The target was a heme-binding protein from Pseudomonadota, possibly a single domain of it.

Target sequence: MANEQPDYTVIKKDNEFEIRQYTNFLTATVETEGERDEAIGKGFRILFKYISGENKNKESISMTVPVMQKSTGVNKWNVSFVVPKKFNQQNVPQPDNQSVKIINNSNLKVIVITFSGLFSNENIKENEAKIRNYIKEKGLKIEEPAIYAGYNAPWTLWFLKRNEVLFKLIS

Starting minibinder sequence: HLSLMEKAELVGESIPLDDAIKQSRGFMRARNEYYGGMSGEMRREADEYKAAMNVVIRVAKEKWRREQ

Predicted starting complex, target first:
Amino acid sequence: MANEQPDYTVIKKDNEFEIRQYTNFLTATVETEGERDEAIGKGFRILFKYISGENKNKESISMTVPVMQKSTGVNKWNVSFVVPKKFNQQNVPQPDNQSVKIINNSNLKVIVITFSGLFSNENIKENEAKIRNYIKEKGLKIEEPAIYAGYNAPWTLWFLKRNEVLFKLIS
Amino acid sequence: HLSLMEKAELVGESIPLDDAIKQSRGFMRARNEYYGGMSGEMRREADEYKAAMNVVIRVAKEKWRREQ
């Protein structure tokens, strides 16, 4: 099943590592509190309601990939759904929930590691360590913090899941 | 090029039965929470995954019985 995702050009690919240049895209973003996996669950529930009709248009919005998560402080996280490309700032359905913000993402160039299995703290820590070693070895300059991306809904079997750790490249 | 059911069979042969049951419970909780809000396409996907999970459980049980 192919869900829409934001467009990007692959600049370089090196096994599980990839440098991407994304085109501009919108996200629906909510800040939630808790440990990482608790916070993504809270964010997913809120954003799922938004795409299921909790918006000013009472409109069902197609689900996309990935779901993104980024730390904003101690036990605080931004959780984001990618808004389908057919929408822009002028026509995107406005959220009913005031905590949900529509954010424009531009000039996003990233270094990425892709991995499978559960979107768990253990797997994320392991793969974040790998990409940080790679960044150091290649002399890449990055912006903190890491972005964590899940390509599958919570109702996906773990052996089918695709996950990523990303860092924004500065240069 | 393994199909979903072929992947489920391979997973069932390698996963401990207790872990398969734990994964099945987690899957069913997530499915039940979101099913009412799913599109028709999402529901078909979730139903297909339920069928695949049933294969994982069946294969894991058969393996467990063989190893007794």

All structures and effects described here were predicted by computation, and none was measured experimentally.

In round 1, Met42Gln was predicted to be helpful and became the baseline. Met42, in the binder's third helix, had lain against target Phe48 and Trp155. Glutamine kept only the Trp155 contact, and binder Lys7 drew back from target Phe159. These losses did not explain the gain, although a polar amide may suit a partly exposed position.

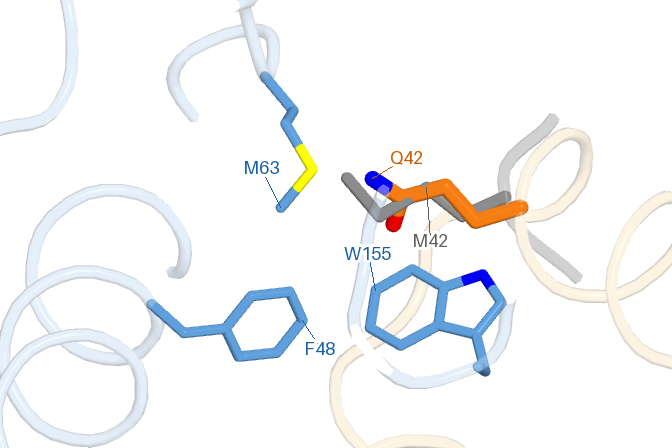
Met42Gln near target Phe48, Met63 and Trp155, with the old side chain in gray, the new one in orange and target residues in blue. In every panel, a dashed line is a polar contact in that particular model; some don't hold up in repeat predictions, and the text doesn't count them.

In round 2, Ala8Ser+Tyr49Ala ranked lower than the baseline. Serine, like alanine, only grazed target Phe159 from the first helix. Binder Tyr49, in the third helix, had spanned target Trp155, Thr156, Leu157 and Leu160, whereas alanine just reached Trp155 and Leu157. Loss of this broad aromatic surface was the likelier cause, though the replacements were not separated.

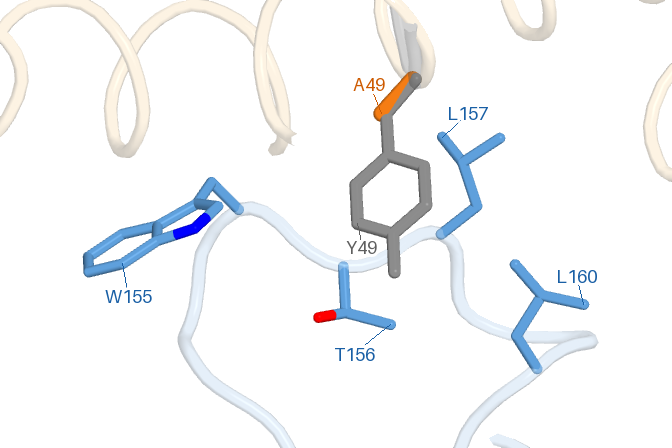
Tyr49Ala beside target Trp155, Thr156, Leu157 and Leu160.

Computed binding went down sharply with Gln42Met+Met53Trp in round 3. The restored methionine met target Phe48 and Met63 as well as Trp155. In the third helix, tryptophan touched the same target residues as Met53, Leu157 and Trp158. Undoing the first replacement probably cost something, and the bulky indole may have fitted poorly.

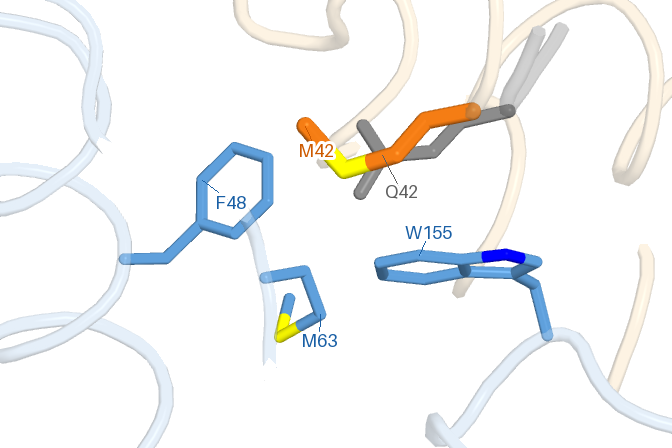
Gln42Met beside target Phe48, Met63 and Trp155.

Round 4 tested Lys7Arg, which was predicted to be harmless but no better, and was not kept. Lys7, in the first helix, had brushed target Phe159 and Leu160. Arginine rested against Phe159 and hydrogen-bonded to its backbone, without apparent net benefit.

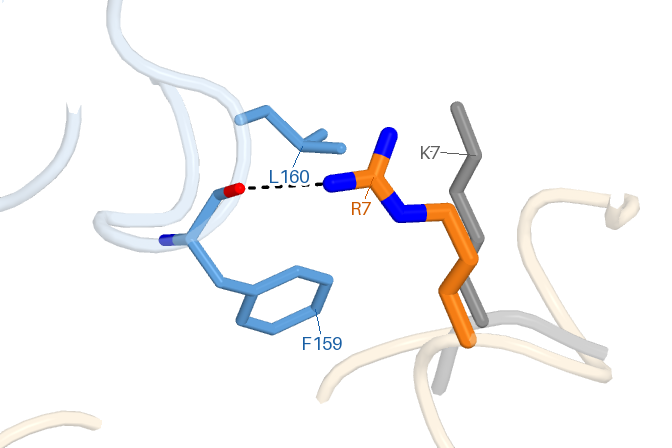
Lys7Arg beside target Phe159 and Leu160.

Phe27Tyr+Tyr34Val, both in the second helix, ranked far lower in round 5. Tyr27 retained the contacts of phenylalanine with target Trp155 and Leu157, added Thr156 and hydrogen-bonded to the Trp155 backbone. Tyr34 had covered target Phe44, Arg45, Phe48, Pro154 and Trp155, of which valine reached only Trp155. Binder Glu45 gained a hydrogen bond to target Trp155 and binder Ala46 a contact with it, while binder Val11 and Ala30 lost target Trp158 and Pro154, respectively. Removal of the large ring at position 34 plausibly did much of the damage.

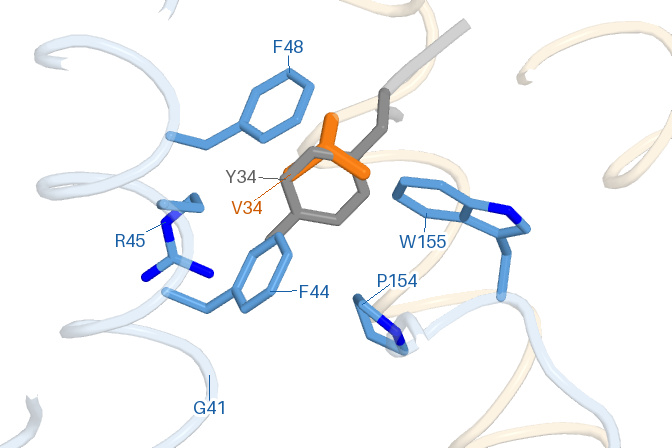
Tyr34Val among target Gly41, Phe44, Arg45, Phe48, Pro154 and Trp155.

In round 6, Ala8Leu was predicted to be very harmful. Leucine made fuller contact with target Phe159 than alanine had, but binder Leu4 lost its contact with target Leu160. The larger side chain may have pushed the first helix out of position, suggesting that there was little room here.

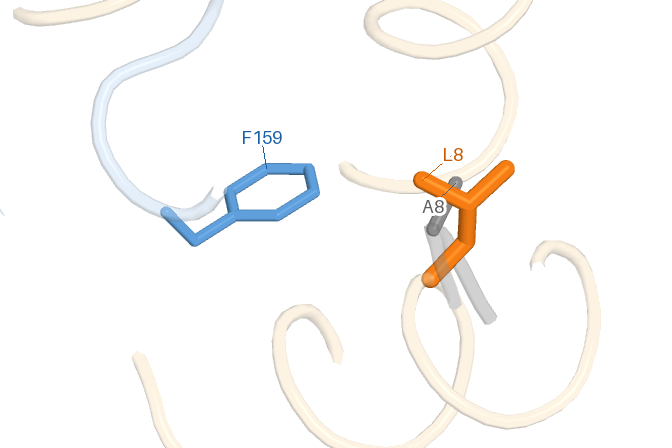
Ala8Leu beside target Phe159.

With Tyr34Ile+Tyr49Ile in round 7, computed binding fell steeply. The complex could not be modelled reliably, so no new contacts could be assigned. Both tyrosines had made broad contacts around target Trp155, which the shorter, branched isoleucines presumably could not reproduce.

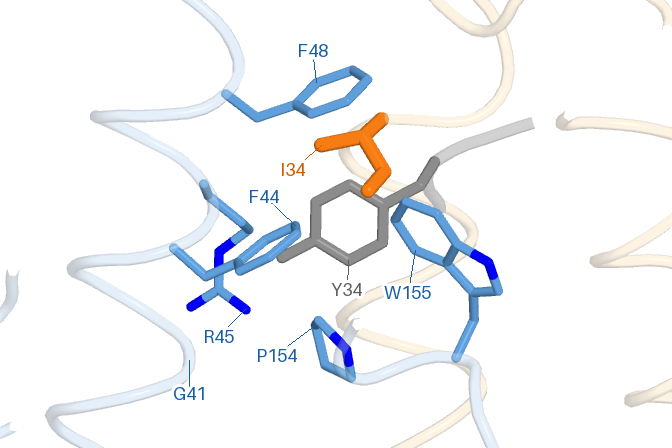
Tyr34Ile with target Gly41, Phe44, Arg45, Phe48, Pro154 and Trp155.

Round 8 introduced Ala8Pro+Gln23Glu, which ranked far below the baseline. Proline lost the light contact of alanine with target Phe159. In the second helix, Glu23 kept the contact of glutamine with target Trp158 and added Leu118. Proline could have distorted the first helix, and a charge may have been unwelcome beside these nonpolar residues, but neither effect was isolated.

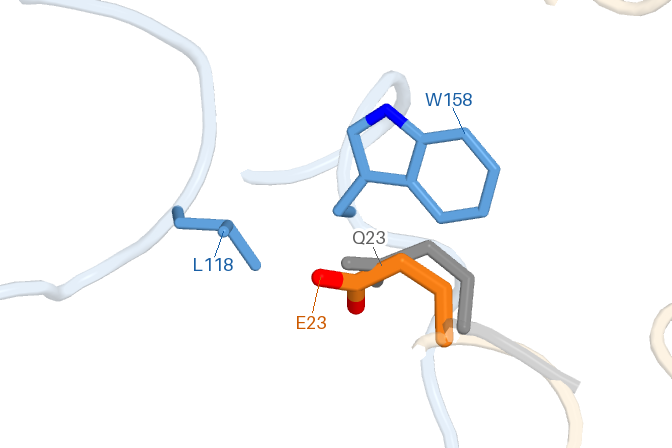
Gln23Glu beside target Leu118 and Trp158.

In round 9, Gly37Met+Glu45Asn ranked higher and was carried forward as the baseline. Gly37, in the second helix, had only skirted target Phe48 and Ser52, whereas methionine settled against the Phe48 ring. In the third helix, Asn45 gave up the faint contact of glutamate with target Trp155. Elsewhere, binder Lys7 regained target Phe159, binder Ala30 reached target Trp155, and binder Tyr34 hydrogen-bonded to the backbone of target Arg45. Methionine may have added nonpolar contact and steadied the helix, but the credit belonged to the pair.

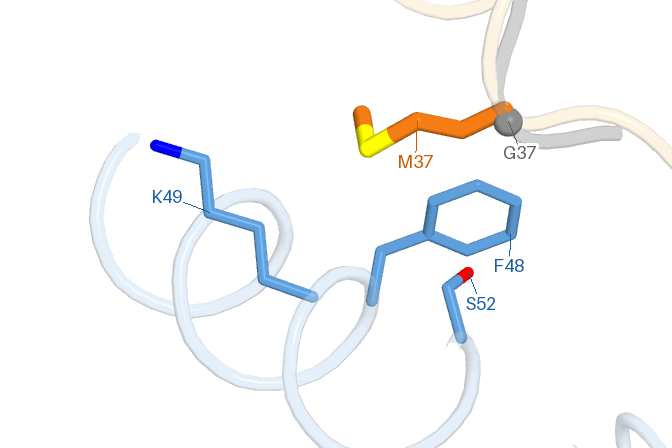
Gly37Met near target Phe48, Lys49 and Ser52.

Ala51Glu left computed binding essentially unchanged in round 10 and was not retained. Neither side chain at this third-helix position made lasting contact with the target, which probably explained why the charge was tolerated.

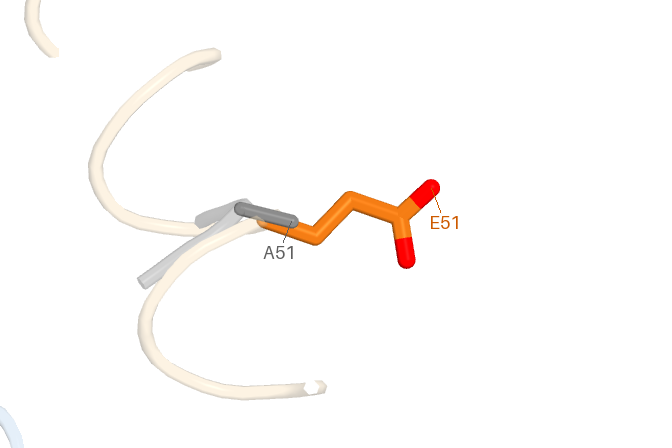
Ala51Glu, with no target residue close enough to be drawn.

In round 11, Met37Tyr was predicted to be harmful. Methionine had touched only target Phe48, while tyrosine extended to target Lys49 and Ser52 as well. The wider contact did not account for the decline; a flexible side chain may simply have fitted against Phe48 better than a rigid ring.

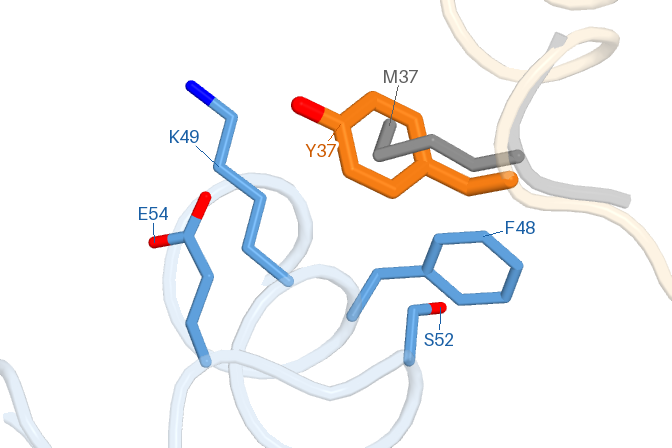
Met37Tyr near target Phe48, Lys49, Ser52 and Glu54.

Ser24Lys ranked level with the baseline in round 12 and was set aside. This second-helix position had no consistent target contact as either serine or lysine.

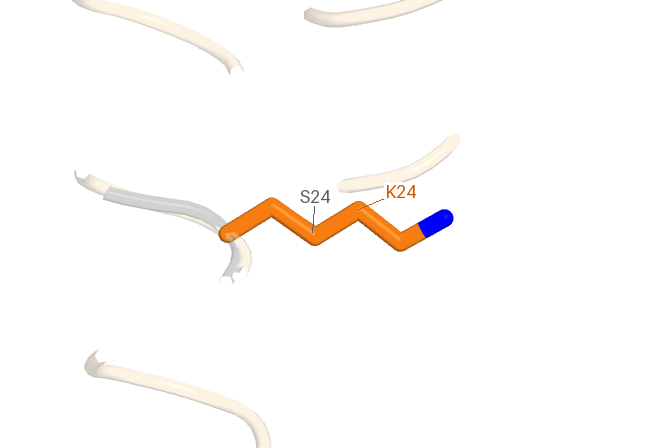
Ser24Lys, with no target residue near enough to be shown.

In round 13, computed binding dropped markedly with Ala8Gln+Glu33Gln. No dependable arrangement of the complex was obtained. Glu33, in the second helix, had formed a salt bridge with target Arg45, which neutral glutamine could not preserve, and position 8 had again been enlarged next to target Phe159. Either replacement could have been responsible.

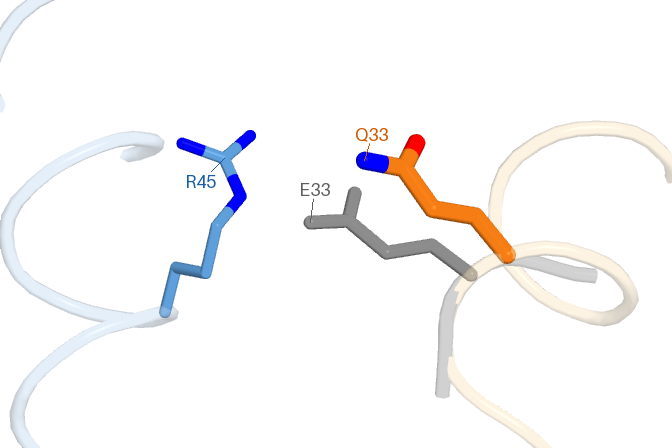
Glu33Gln beside target Arg45, with the variant laid onto the pose of the earlier design.

Round 14 applied Lys7Arg to the newer baseline, where it was again predicted to be harmless and was not adopted. Both side chains lay against target Phe159, this time without the hydrogen bond from arginine. Binder Gln42 gained a contact with target Phe48, to no evident advantage.

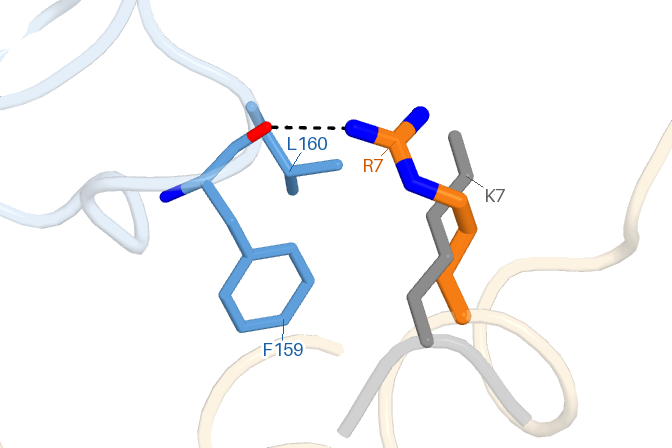
Lys7Arg next to target Phe159 and Leu160.

Lys7Arg+Arg31Tyr ranked about the same as the baseline in round 15 and was not kept. Arg7 only skimmed target Phe159 and Leu160, where lysine had rested firmly on Phe159. Position 31, in the second helix, stayed at the fringe of target Trp155 as either residue, and binder Ala46 gained a contact with that tryptophan. Both replaced positions appeared tolerant of these changes.

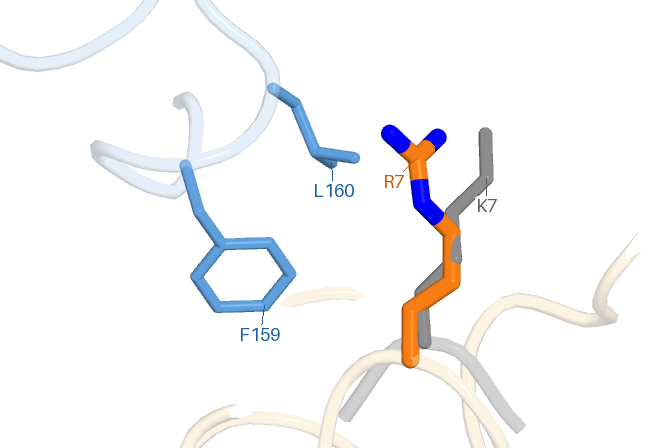
Lys7Arg near target Phe159 and Leu160.

In round 16, Phe27Tyr on its own made computed binding go down. Tyrosine again added target Thr156 to the contacts with Trp155 and Leu157, but formed no backbone hydrogen bond. Binder Ala30 lost target Trp155, and binder Tyr34 lost its hydrogen bond to target Arg45. The added hydroxyl may have shifted the second helix, so this replacement could also have contributed to the decline in round 5.

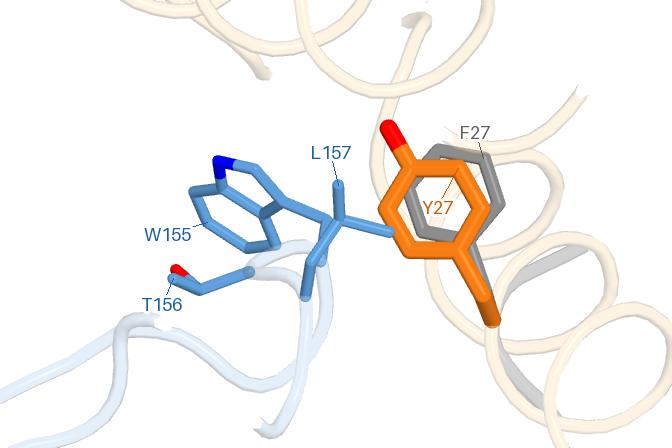
Phe27Tyr beside target Trp155, Thr156 and Leu157.

Glu33Tyr+Met53Trp was predicted to be strongly harmful in round 17. Tyr33 still lay along target Arg45, but the salt bridge was gone. Trp53 kept the contacts of methionine with target Leu157 and Trp158, while binder Phe27 lost target Leu157 and binder Val56 lost target Phe159. Crowding by the indole would fit both this result and round 3, although the lost charge pair offered another explanation.

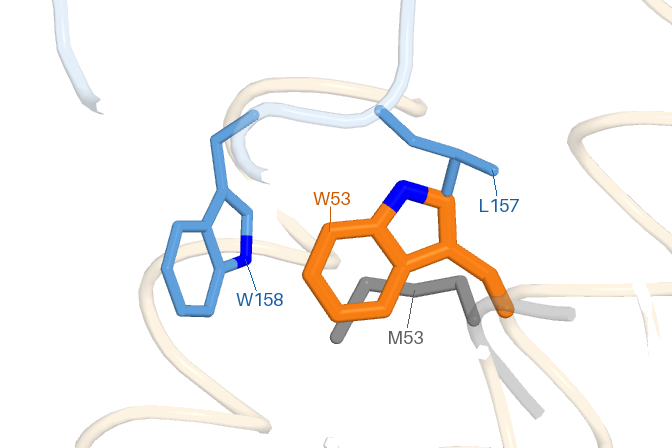
Met53Trp beside target Leu157 and Trp158.

In round 18, Gln42Glu+Tyr49Phe ranked lower. Glutamate touched target Trp155 as glutamine had. Phe49 retained target Thr156, Leu157 and Leu160 but no longer reached Trp155, which binder Ala30 also lost. The tyrosine hydroxyl may have extended the reach of position 49, or the new charge may have been unfavorable beside the tryptophan.

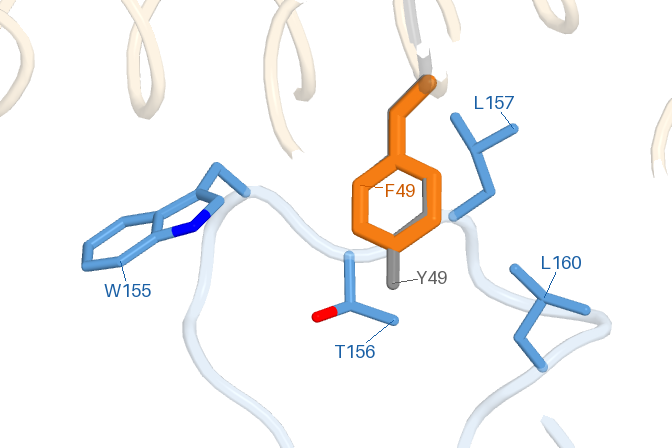
Tyr49Phe beside target Trp155, Thr156, Leu157 and Leu160.

The best design overall was that of round 9, carrying Gly37Met+Met42Gln+Glu45Asn. It ranked higher than the starting design, and its interface was predicted with confidence.

Final minibinder sequence: HLSLMEKAELVGESIPLDDAIKQSRGFMRARNEYYGMMSGEQRRNADEYKAAMNVVIRVAKEKWRREQ

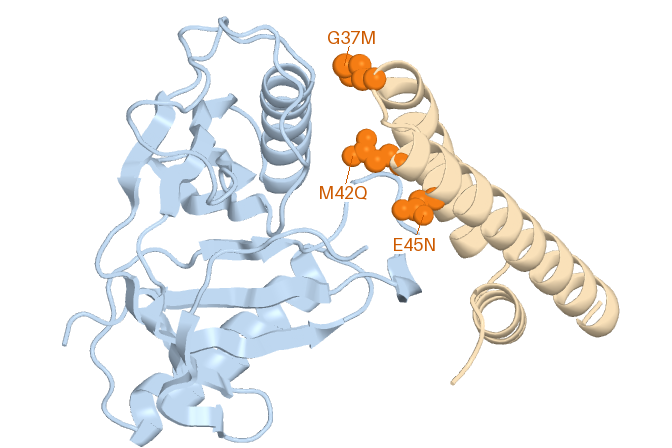
The final complex, with the target in pale blue, the binder in pale orange and the side chains that differ from the start as orange spheres.

Overall, the predictions favored a binder that covered the largely nonpolar target stretch from Pro154 to Leu160 and the helix bearing Phe44, Arg45 and Phe48. Binder Tyr34 bridged these two regions, and binder Tyr49 lay along the first. Every variant that replaced either tyrosine ranked lower, although each carried a second replacement. Phenylalanine was preferred to tyrosine at binder position 27, against target Trp155 and Leu157. Variants lacking the acidic binder Glu33 opposite target Arg45, or with tryptophan in place of binder Met53, fared much worse, again only in combinations.

At the edge of the interface, the predictions favored neutral glutamine at binder position 42 and a flexible methionine at 37, the latter introduced together with Asn45. Binder Leu4, Val11, Ile15 and Val56 supplied nonpolar contacts with target Trp158, Phe159 and Leu160, but were not varied. Binder position 8 was best left as a small alanine, whereas positions 7, 24, 31 and 51 tolerated the replacements tried. The changes to avoid were shrinking the central tyrosines, removing the salt bridge, and adding bulk at positions 8, 27 or 53 or a tyrosine ring at 37, since extra contact often came with weaker predicted binding.